The target is the signal recognition particle 9 kDa protein from Pancrustacea.

Target sequence: MTYIKSWEEFEKKGERLYLQNPIKARYRMKYVHKDGLLYLKLTDDIQCLQYKTEIVQDLKKIERFITNLMKHMASKEAS

Starting binder: NIILKILIDFLKDFLKTIKEGIKDPDSPSDAVIEDLFKFIGKDKNGRPVEVIYMTEYQIINGKKRVARPIRLELPN

Co-folded model of the target and the binder:
Amino acid sequence: MTYIKSWEEFEKKGERLYLQNPIKARYRMKYVHKDGLLYLKLTDDIQCLQYKTEIVQDLKKIERFITNLMKHMASKEAS
Amino acid sequence: NIILKILIDFLKDFLKTIKEGIKDPDSPSDAVIEDLFKFIGKDKNGRPVEVIYMTEYQIINGKKRVARPIRLELPN
């Protein structure tokens, strides 16, 4: 189990993972109060991308990424 | 887009809950969006439809509390 250290790398790989397999991609966000950390996971059951951060430091970046993911999910695919 | 607005509002509430939990030791210990994903489900007529699904729960004193599943069918 390996955490990606760079936000840019997690964001780029995460968007690519979703777009390649939108029906298999699953996202989890977990805040653990004891740790003071926010954990992010995006997987399609083949790849598993993970990132962790002190939440206050990266909150804006994370919100933007998830909002963009939600935009992709809420958009209809070409039919 | 009403579906996107619902999702964004949920995300904002989740992030606000996390921010408040950091400042207050009596707040929920943890907050989790368990799975956010899209899949092909069936509508009331048994026809395929895209569905966005999401659950949220909190862990308070080691016990899981409040699960709020959101299930949104994308219109044709």

Every structure and every effect on binding below is a computed prediction, not a measurement.

Round 1 is L7→W, and with it the binder is expected to bind just as tightly. In the binder's first helix, L7 rests against target M70. Tryptophan keeps that contact and also reaches target M73, but the extra surface brings no clear benefit, so the starting design remains the current lead.

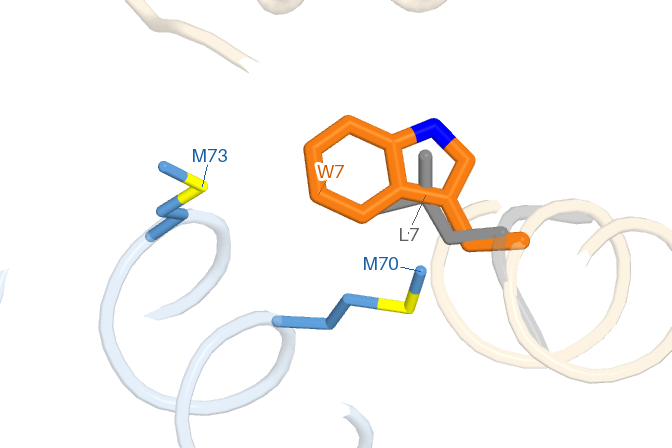
L7→W beside target M70 and M73, with the old side chain in gray, the new one in orange and target residues in blue. Each close-up shows one of several predicted models, with close polar atoms joined by dashes; some don't hold up in repeat predictions, and the text doesn't count them.

In round 2, the binder bearing A31→L/L74→F is predicted to perform like the current lead. Position 31, on the binder's first strand, keeps its backbone hydrogen bond to target Y31. Near the C-terminus, phenylalanine settles against target A74 and K76, where leucine only grazed the surface, but binder G21 loses its hydrogen bond to target H33. Neither mutation is kept.

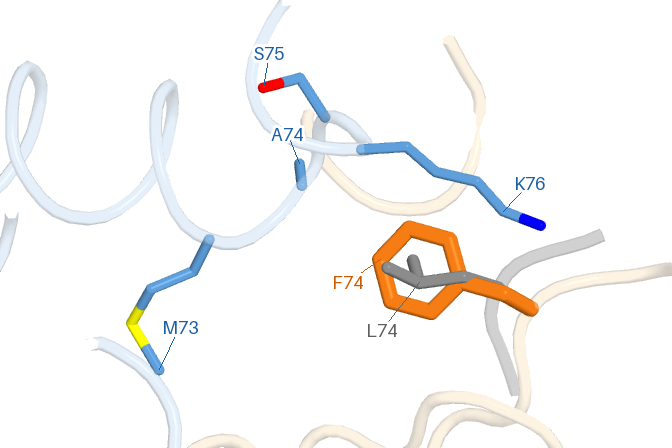
L74→F with target M73, A74, S75 and K76.

Round 3 brings S29→L, which is expected to strengthen the complex. This loop residue only skims target Y31 and H33, whether it is serine or leucine. Binder I33 does pick up a contact with target R28, so the adjoining strand may sit a little better, but the contacts offer no clear explanation. This variant becomes the current lead.

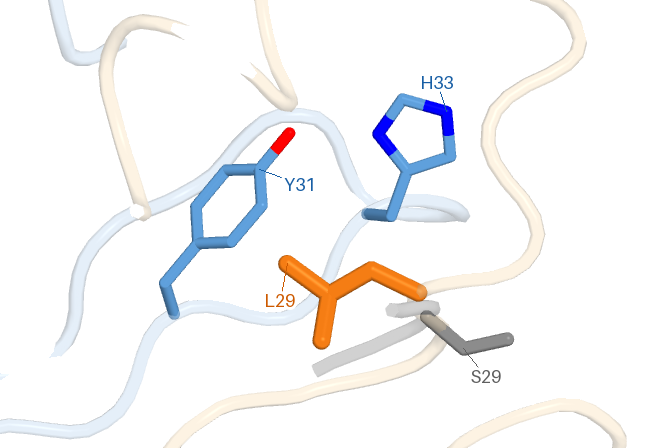
S29→L near target Y31 and H33.

After D30→H/P75→K in round 4, predicted binding deteriorates. Histidine preserves the first strand's backbone hydrogen bond to target H33. In the binder's tail, however, P75 had a backbone hydrogen bond to target K76, and lysine finds no lasting partner. Binder D35 also leaves target R28. Losing proline's stiffness may loosen the tail, though the two mutations can't be separated here. Both are dropped.

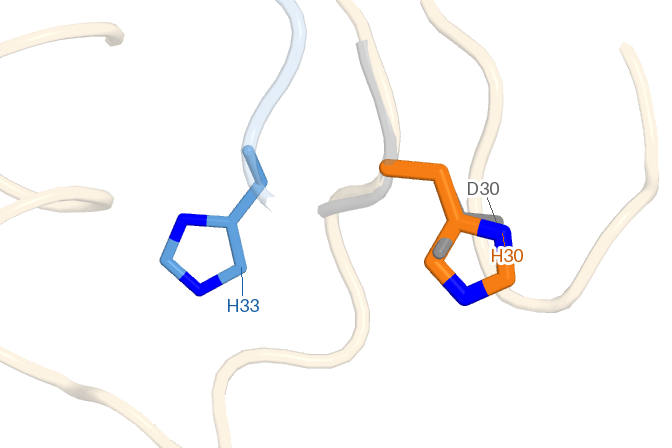
D30→H next to target H33.

Round 5 is F39→R, and honestly, the prediction looks like a wash. Phenylalanine at this first-strand position hardly reaches target I23. Arginine lies against target I23 and K24 and hydrogen bonds to the backbone of both, plus that of A25. It also puts a positive charge close to target R26, which may cancel the gain. The current lead stands.

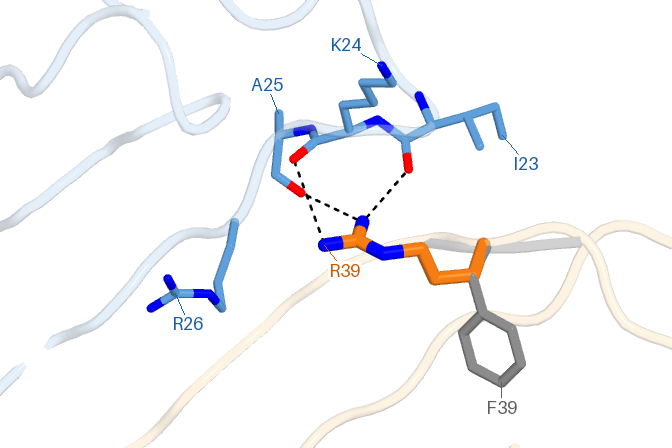
F39→R with target I23, K24, A25 and R26.

With E34→L/F39→R in round 6, the binder is expected to bind more tightly. R39 makes the same contacts as before, and since it was neutral alone, the difference points to E34→L, at least alongside arginine. Position 34 keeps its backbone pairing with target M29, while binder A31 and M54 gain contacts with target V32 and M70, respectively. Leucine plausibly suits the nonpolar surroundings of target M29 better than a carboxylate, which is costly to take out of water. Both mutations join the current lead.

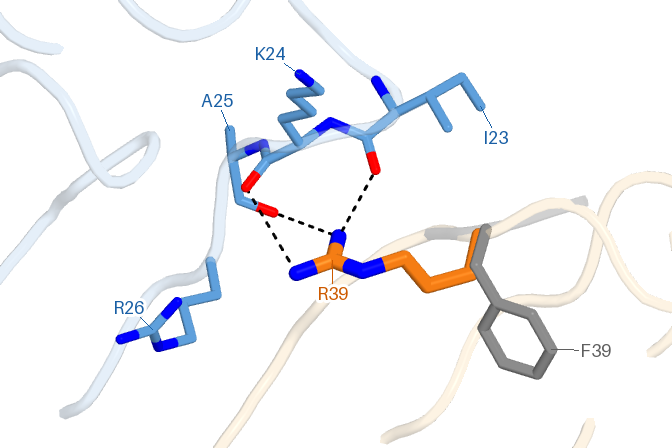
F39→R, one of the pair, beside target I23, K24, A25 and R26.

The round 7 binder, bearing A31→T/K64→T, is modelled as matching the current lead. Threonine trades alanine's contact with target V32 for one with target K30. On the binder's third strand, replacing K64 removes a positive charge near target R28. That sounds helpful, but a flexible lysine may pay little for such a repulsion in the first place. Neither mutation goes forward.

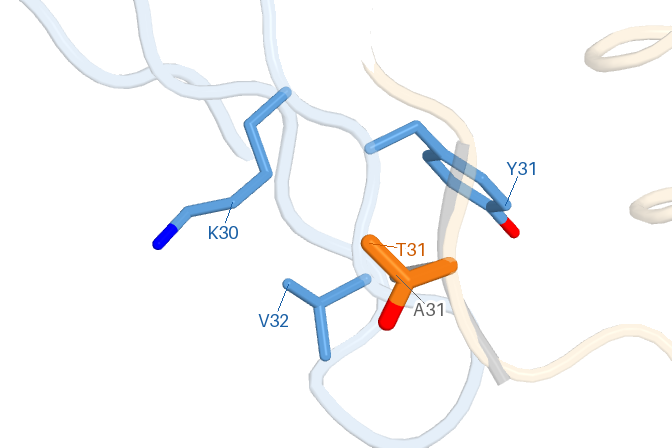
A31→T with target K30, Y31 and V32.

Round 8 introduces I18→W, which is expected to weaken the complex. From the first helix, I18 leans on target Y31, and tryptophan extends that to target L38 and L59. Meanwhile, binder V32 loses its packing against target Y31, and binder M54 comes off target M70. The large ring probably makes room for itself at the expense of the fit elsewhere, so I18 stays.

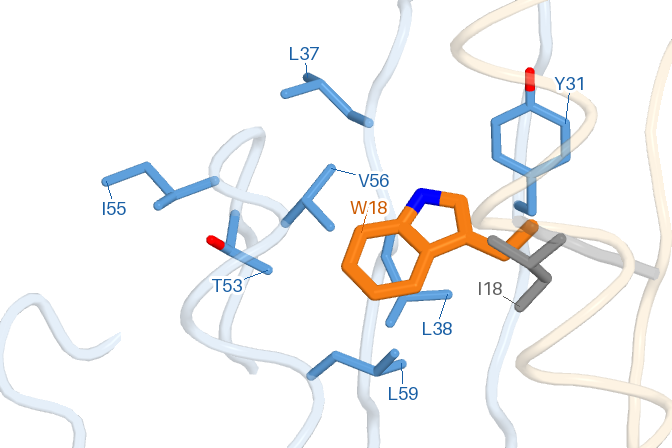
I18→W among target residues including Y31, L38, I55, V56 and L59.

Computed binding after L36→K, in round 9, deteriorates. On the first strand, L36 pairs its backbone with target Y27 and tucks its side chain against target Y27, M70 and M73. Lysine keeps most of this and even hydrogen bonds to target Y18, but it gives up M70, and binder R39 loses its hydrogen bond to target I23. One new polar contact apparently doesn't pay for a charge in a hydrophobic pocket. The leucine is retained.

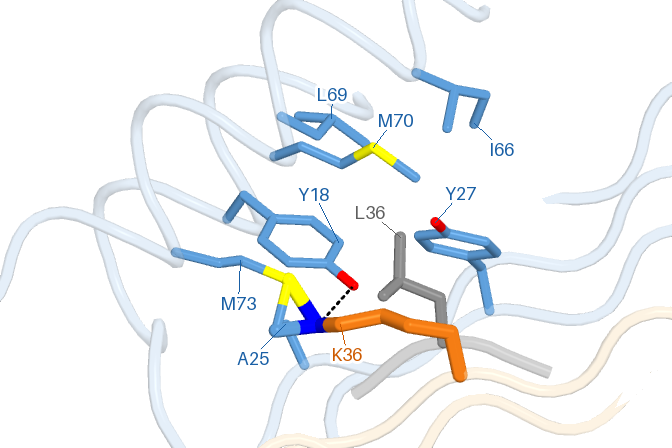
L36→K surrounded by target residues including Y18, Y27, M70 and M73.

In round 10, the E50→D mutant honestly looks no different in predicted binding. This second-strand residue sits at the fringe of the interface, only brushing target I23 in either form. Shortening it while keeping the charge changes little, and the current lead keeps E50.

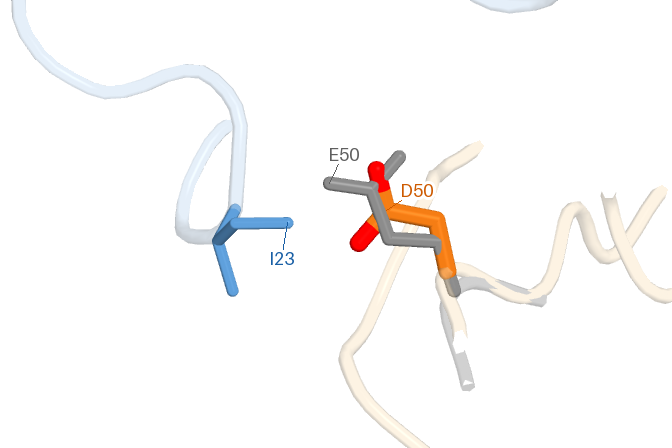
E50→D near target I23.

With L15→E/I52→R in round 11, the binder is expected to bind far less tightly. Helix residue L15 lay against target M29 and E63, whereas glutamate loses M29 and sets its negative charge beside that of E63. On the second strand, I52 covered target M73, and arginine replaces that packing with hydrogen bonds to the backbone of target M73 and S75. Even a new salt bridge from binder K38 to target E77 doesn't compensate. Each mutation swaps a nonpolar contact for a charge, so either or both could be responsible. Both are discarded.

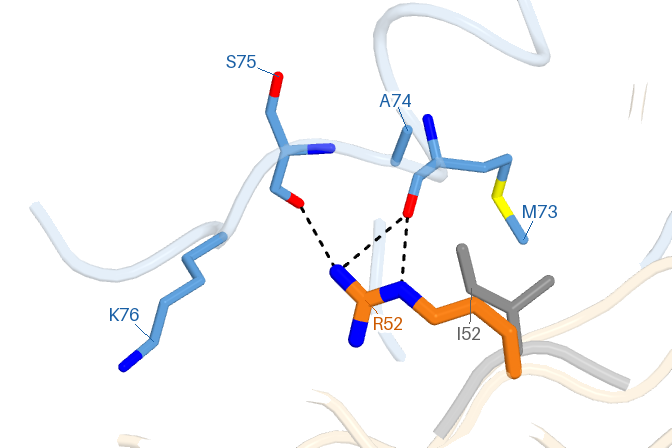
I52→R with target M73, A74, S75 and K76.

In round 12, the binder bearing A31→I/I52→E is predicted to underperform the current lead by a wide margin. I31 keeps the contact with target V32 and adds target K30. E52 still touches target M73, but now offers a carboxylate to a greasy methionine, and binder L36 and R39 lose packing against target Y27 and I23. Since position 31 has tolerated leucine and threonine, the charge at 52 is the likelier cause, though it isn't tested alone. The pair is dropped.

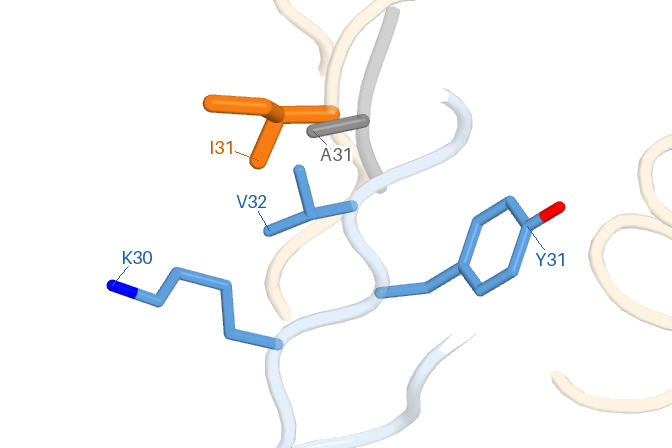
A31→I beside target K30, Y31 and V32.

Round 13 is I8→V, which is expected to leave the strength of the complex unchanged. In the first helix, I8 sits against target T67, while the shorter valine only just reaches target T67 and M70. That particular contact seems to contribute little. The current lead keeps its isoleucine.

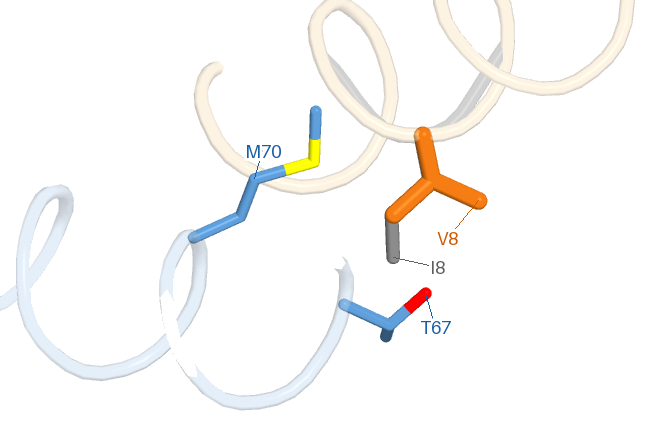
I8→V with target T67 and M70.

After G21→M/D35→F in round 14, predicted binding improves. Late in the first helix, G21 offered only a backbone hydrogen bond to target H33, and methionine instead lays a side chain across target Y31 and H33. It also favors a helix more than glycine does. On the first strand, D35 had a salt bridge to target R28, and phenylalanine now rests against that arginine, a common partner for aromatic rings. Added packing seems to outweigh the lost polar contacts, though the credit can't be divided. Both mutations enter the current lead.

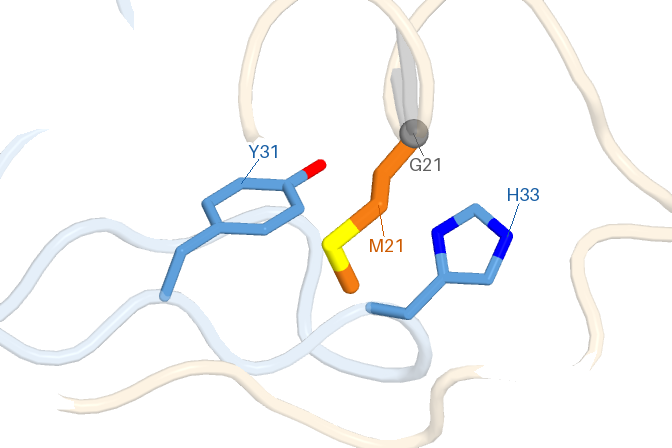
G21→M next to target Y31 and H33.

Round 15 tries I40→V, and frankly, the modelled result is a wash. Both side chains meet target I23 from the far end of the first strand. Valine is also nonpolar and β-branched, which appears to be enough here. It isn't carried forward.

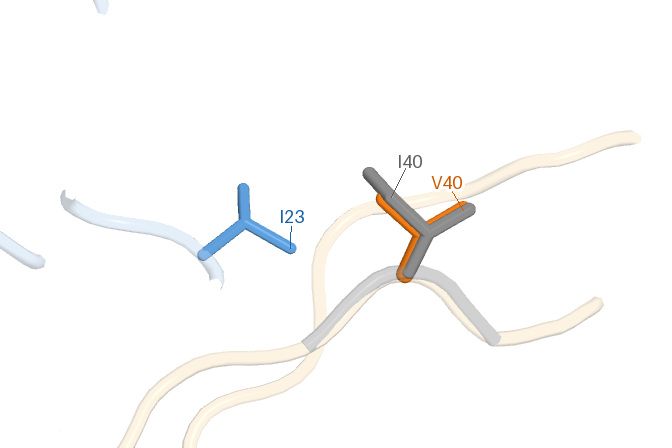
I40→V beside target I23.

With D24→E in round 16, the binder is expected to hold on just as tightly. This loop position has a backbone hydrogen bond to target H33 before and after, so an extra methylene with the same charge has little to alter. D24 stays.

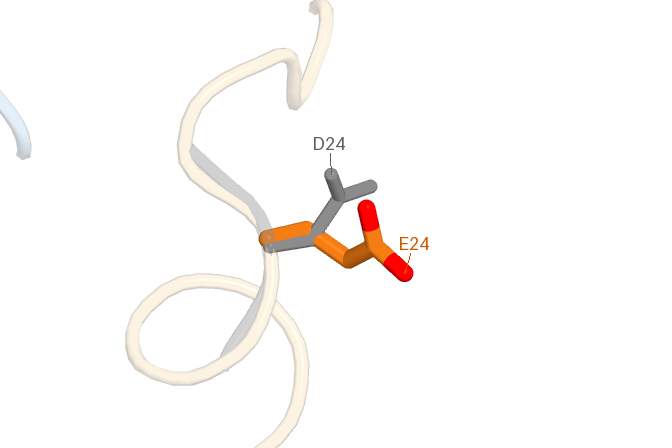
D24→E, with no target residue close enough to be drawn.

In round 17, the binder bearing L15→I is predicted to perform on a par with the current lead. Leucine's contacts with target M29 and E63 give way to glancing ones with target M29, L59 and E63. Looser nonpolar packing is thus tolerated, suggesting that any harm from glutamate here in round 11 came more from its charge. L15 is kept.

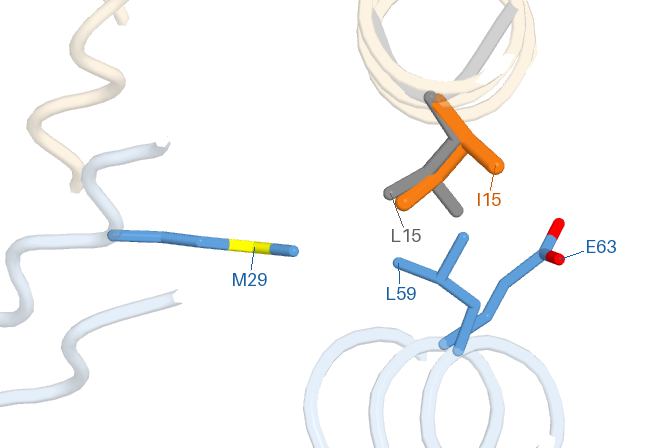
L15→I with target M29, L59 and E63.

Round 18 combines V32→P/L34→Y, which is expected to weaken the complex. Both first-strand positions retain backbone hydrogen bonding, to target Y31 and M29 respectively. Proline adds packing against target Y31, and tyrosine reaches target Y27 as well as M29. However, binder L36 loses its packing against Y27, and binder M54 leaves target M70. Tyrosine may crowd its neighbors, or proline may strain the strand. Neither is adopted.

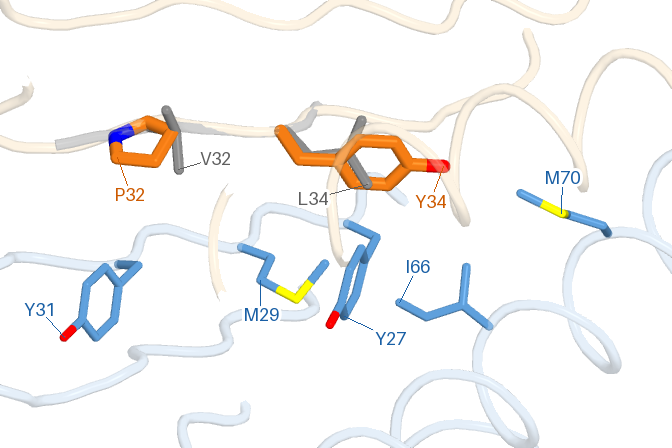
V32→P/L34→Y with target Y27, M29, Y31, I66 and M70.

After L34→A/L74→A in round 19, computed binding falls off. Alanine at 34 keeps the backbone pairing with target M29 but loses leucine's side-chain contact with it, and binder L15 leaves that methionine too, although binder L11 moves in. In the tail, L74 touched target A74, and its replacement makes no stable contact. Either loss of nonpolar surface could explain the result, and the current lead is unchanged.

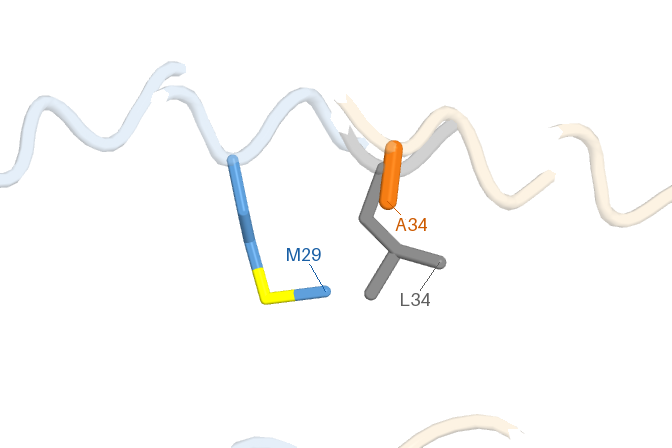
L34→A next to target M29.

The best design overall is the one from round 14, carrying G21→M/S29→L/E34→L/D35→F/F39→R. It is predicted to bind far better than the start, and its interface is modelled with confidence.

Final binder: NIILKILIDFLKDFLKTIKEMIKDPDSPLDAVILFLFKRIGKDKNGRPVEVIYMTEYQIINGKKRVARPIRLELPN

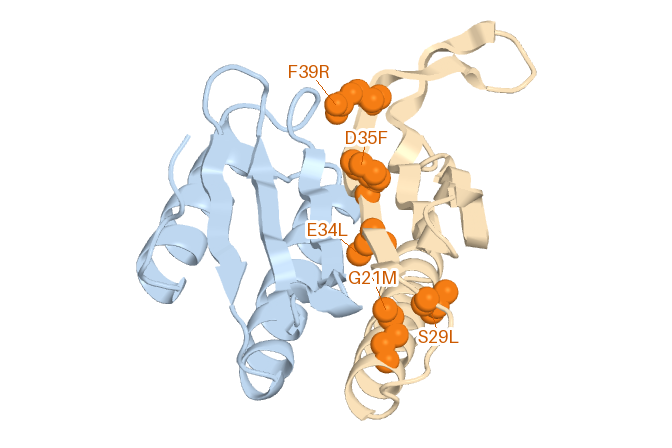
The whole final complex, with the target in pale blue, the binder in pale orange and side chains that differ from the start as orange spheres.

For this target, the predictions favor a binder that extends its β-sheet and covers the adjoining nonpolar surface. Binder positions 30, 32, 34 and 36 pair through the backbone with target H33, Y31, M29 and Y27. Leucine is the best-supported choice at 34 and 36, and binder L36, I52 and M54 together supply uncharged, hydrophobic cover for target M70 and M73. The first helix adds a nonpolar face through L4, L7, L11, F14, L15, I18 and I22.

Around that core, the predictions favor leucine at binder position 29, and methionine at 21 together with phenylalanine at 35. Arginine at 39 is accommodated but shows no benefit alone. Conservative swaps at binder positions 8, 15, 24, 40 and 50 make little difference.

They disfavor lysine at binder position 36 and tryptophan at 18. On the weaker evidence of paired mutations, also avoid a charge at 52, an acid at 15 facing target E63, proline at 32 with tyrosine at 34, trimming both 34 and 74 to alanine, and D30→H/P75→K. Several of these variants gain a contact while giving up others, so judge a mutation by what happens to the packing across the whole predicted interface.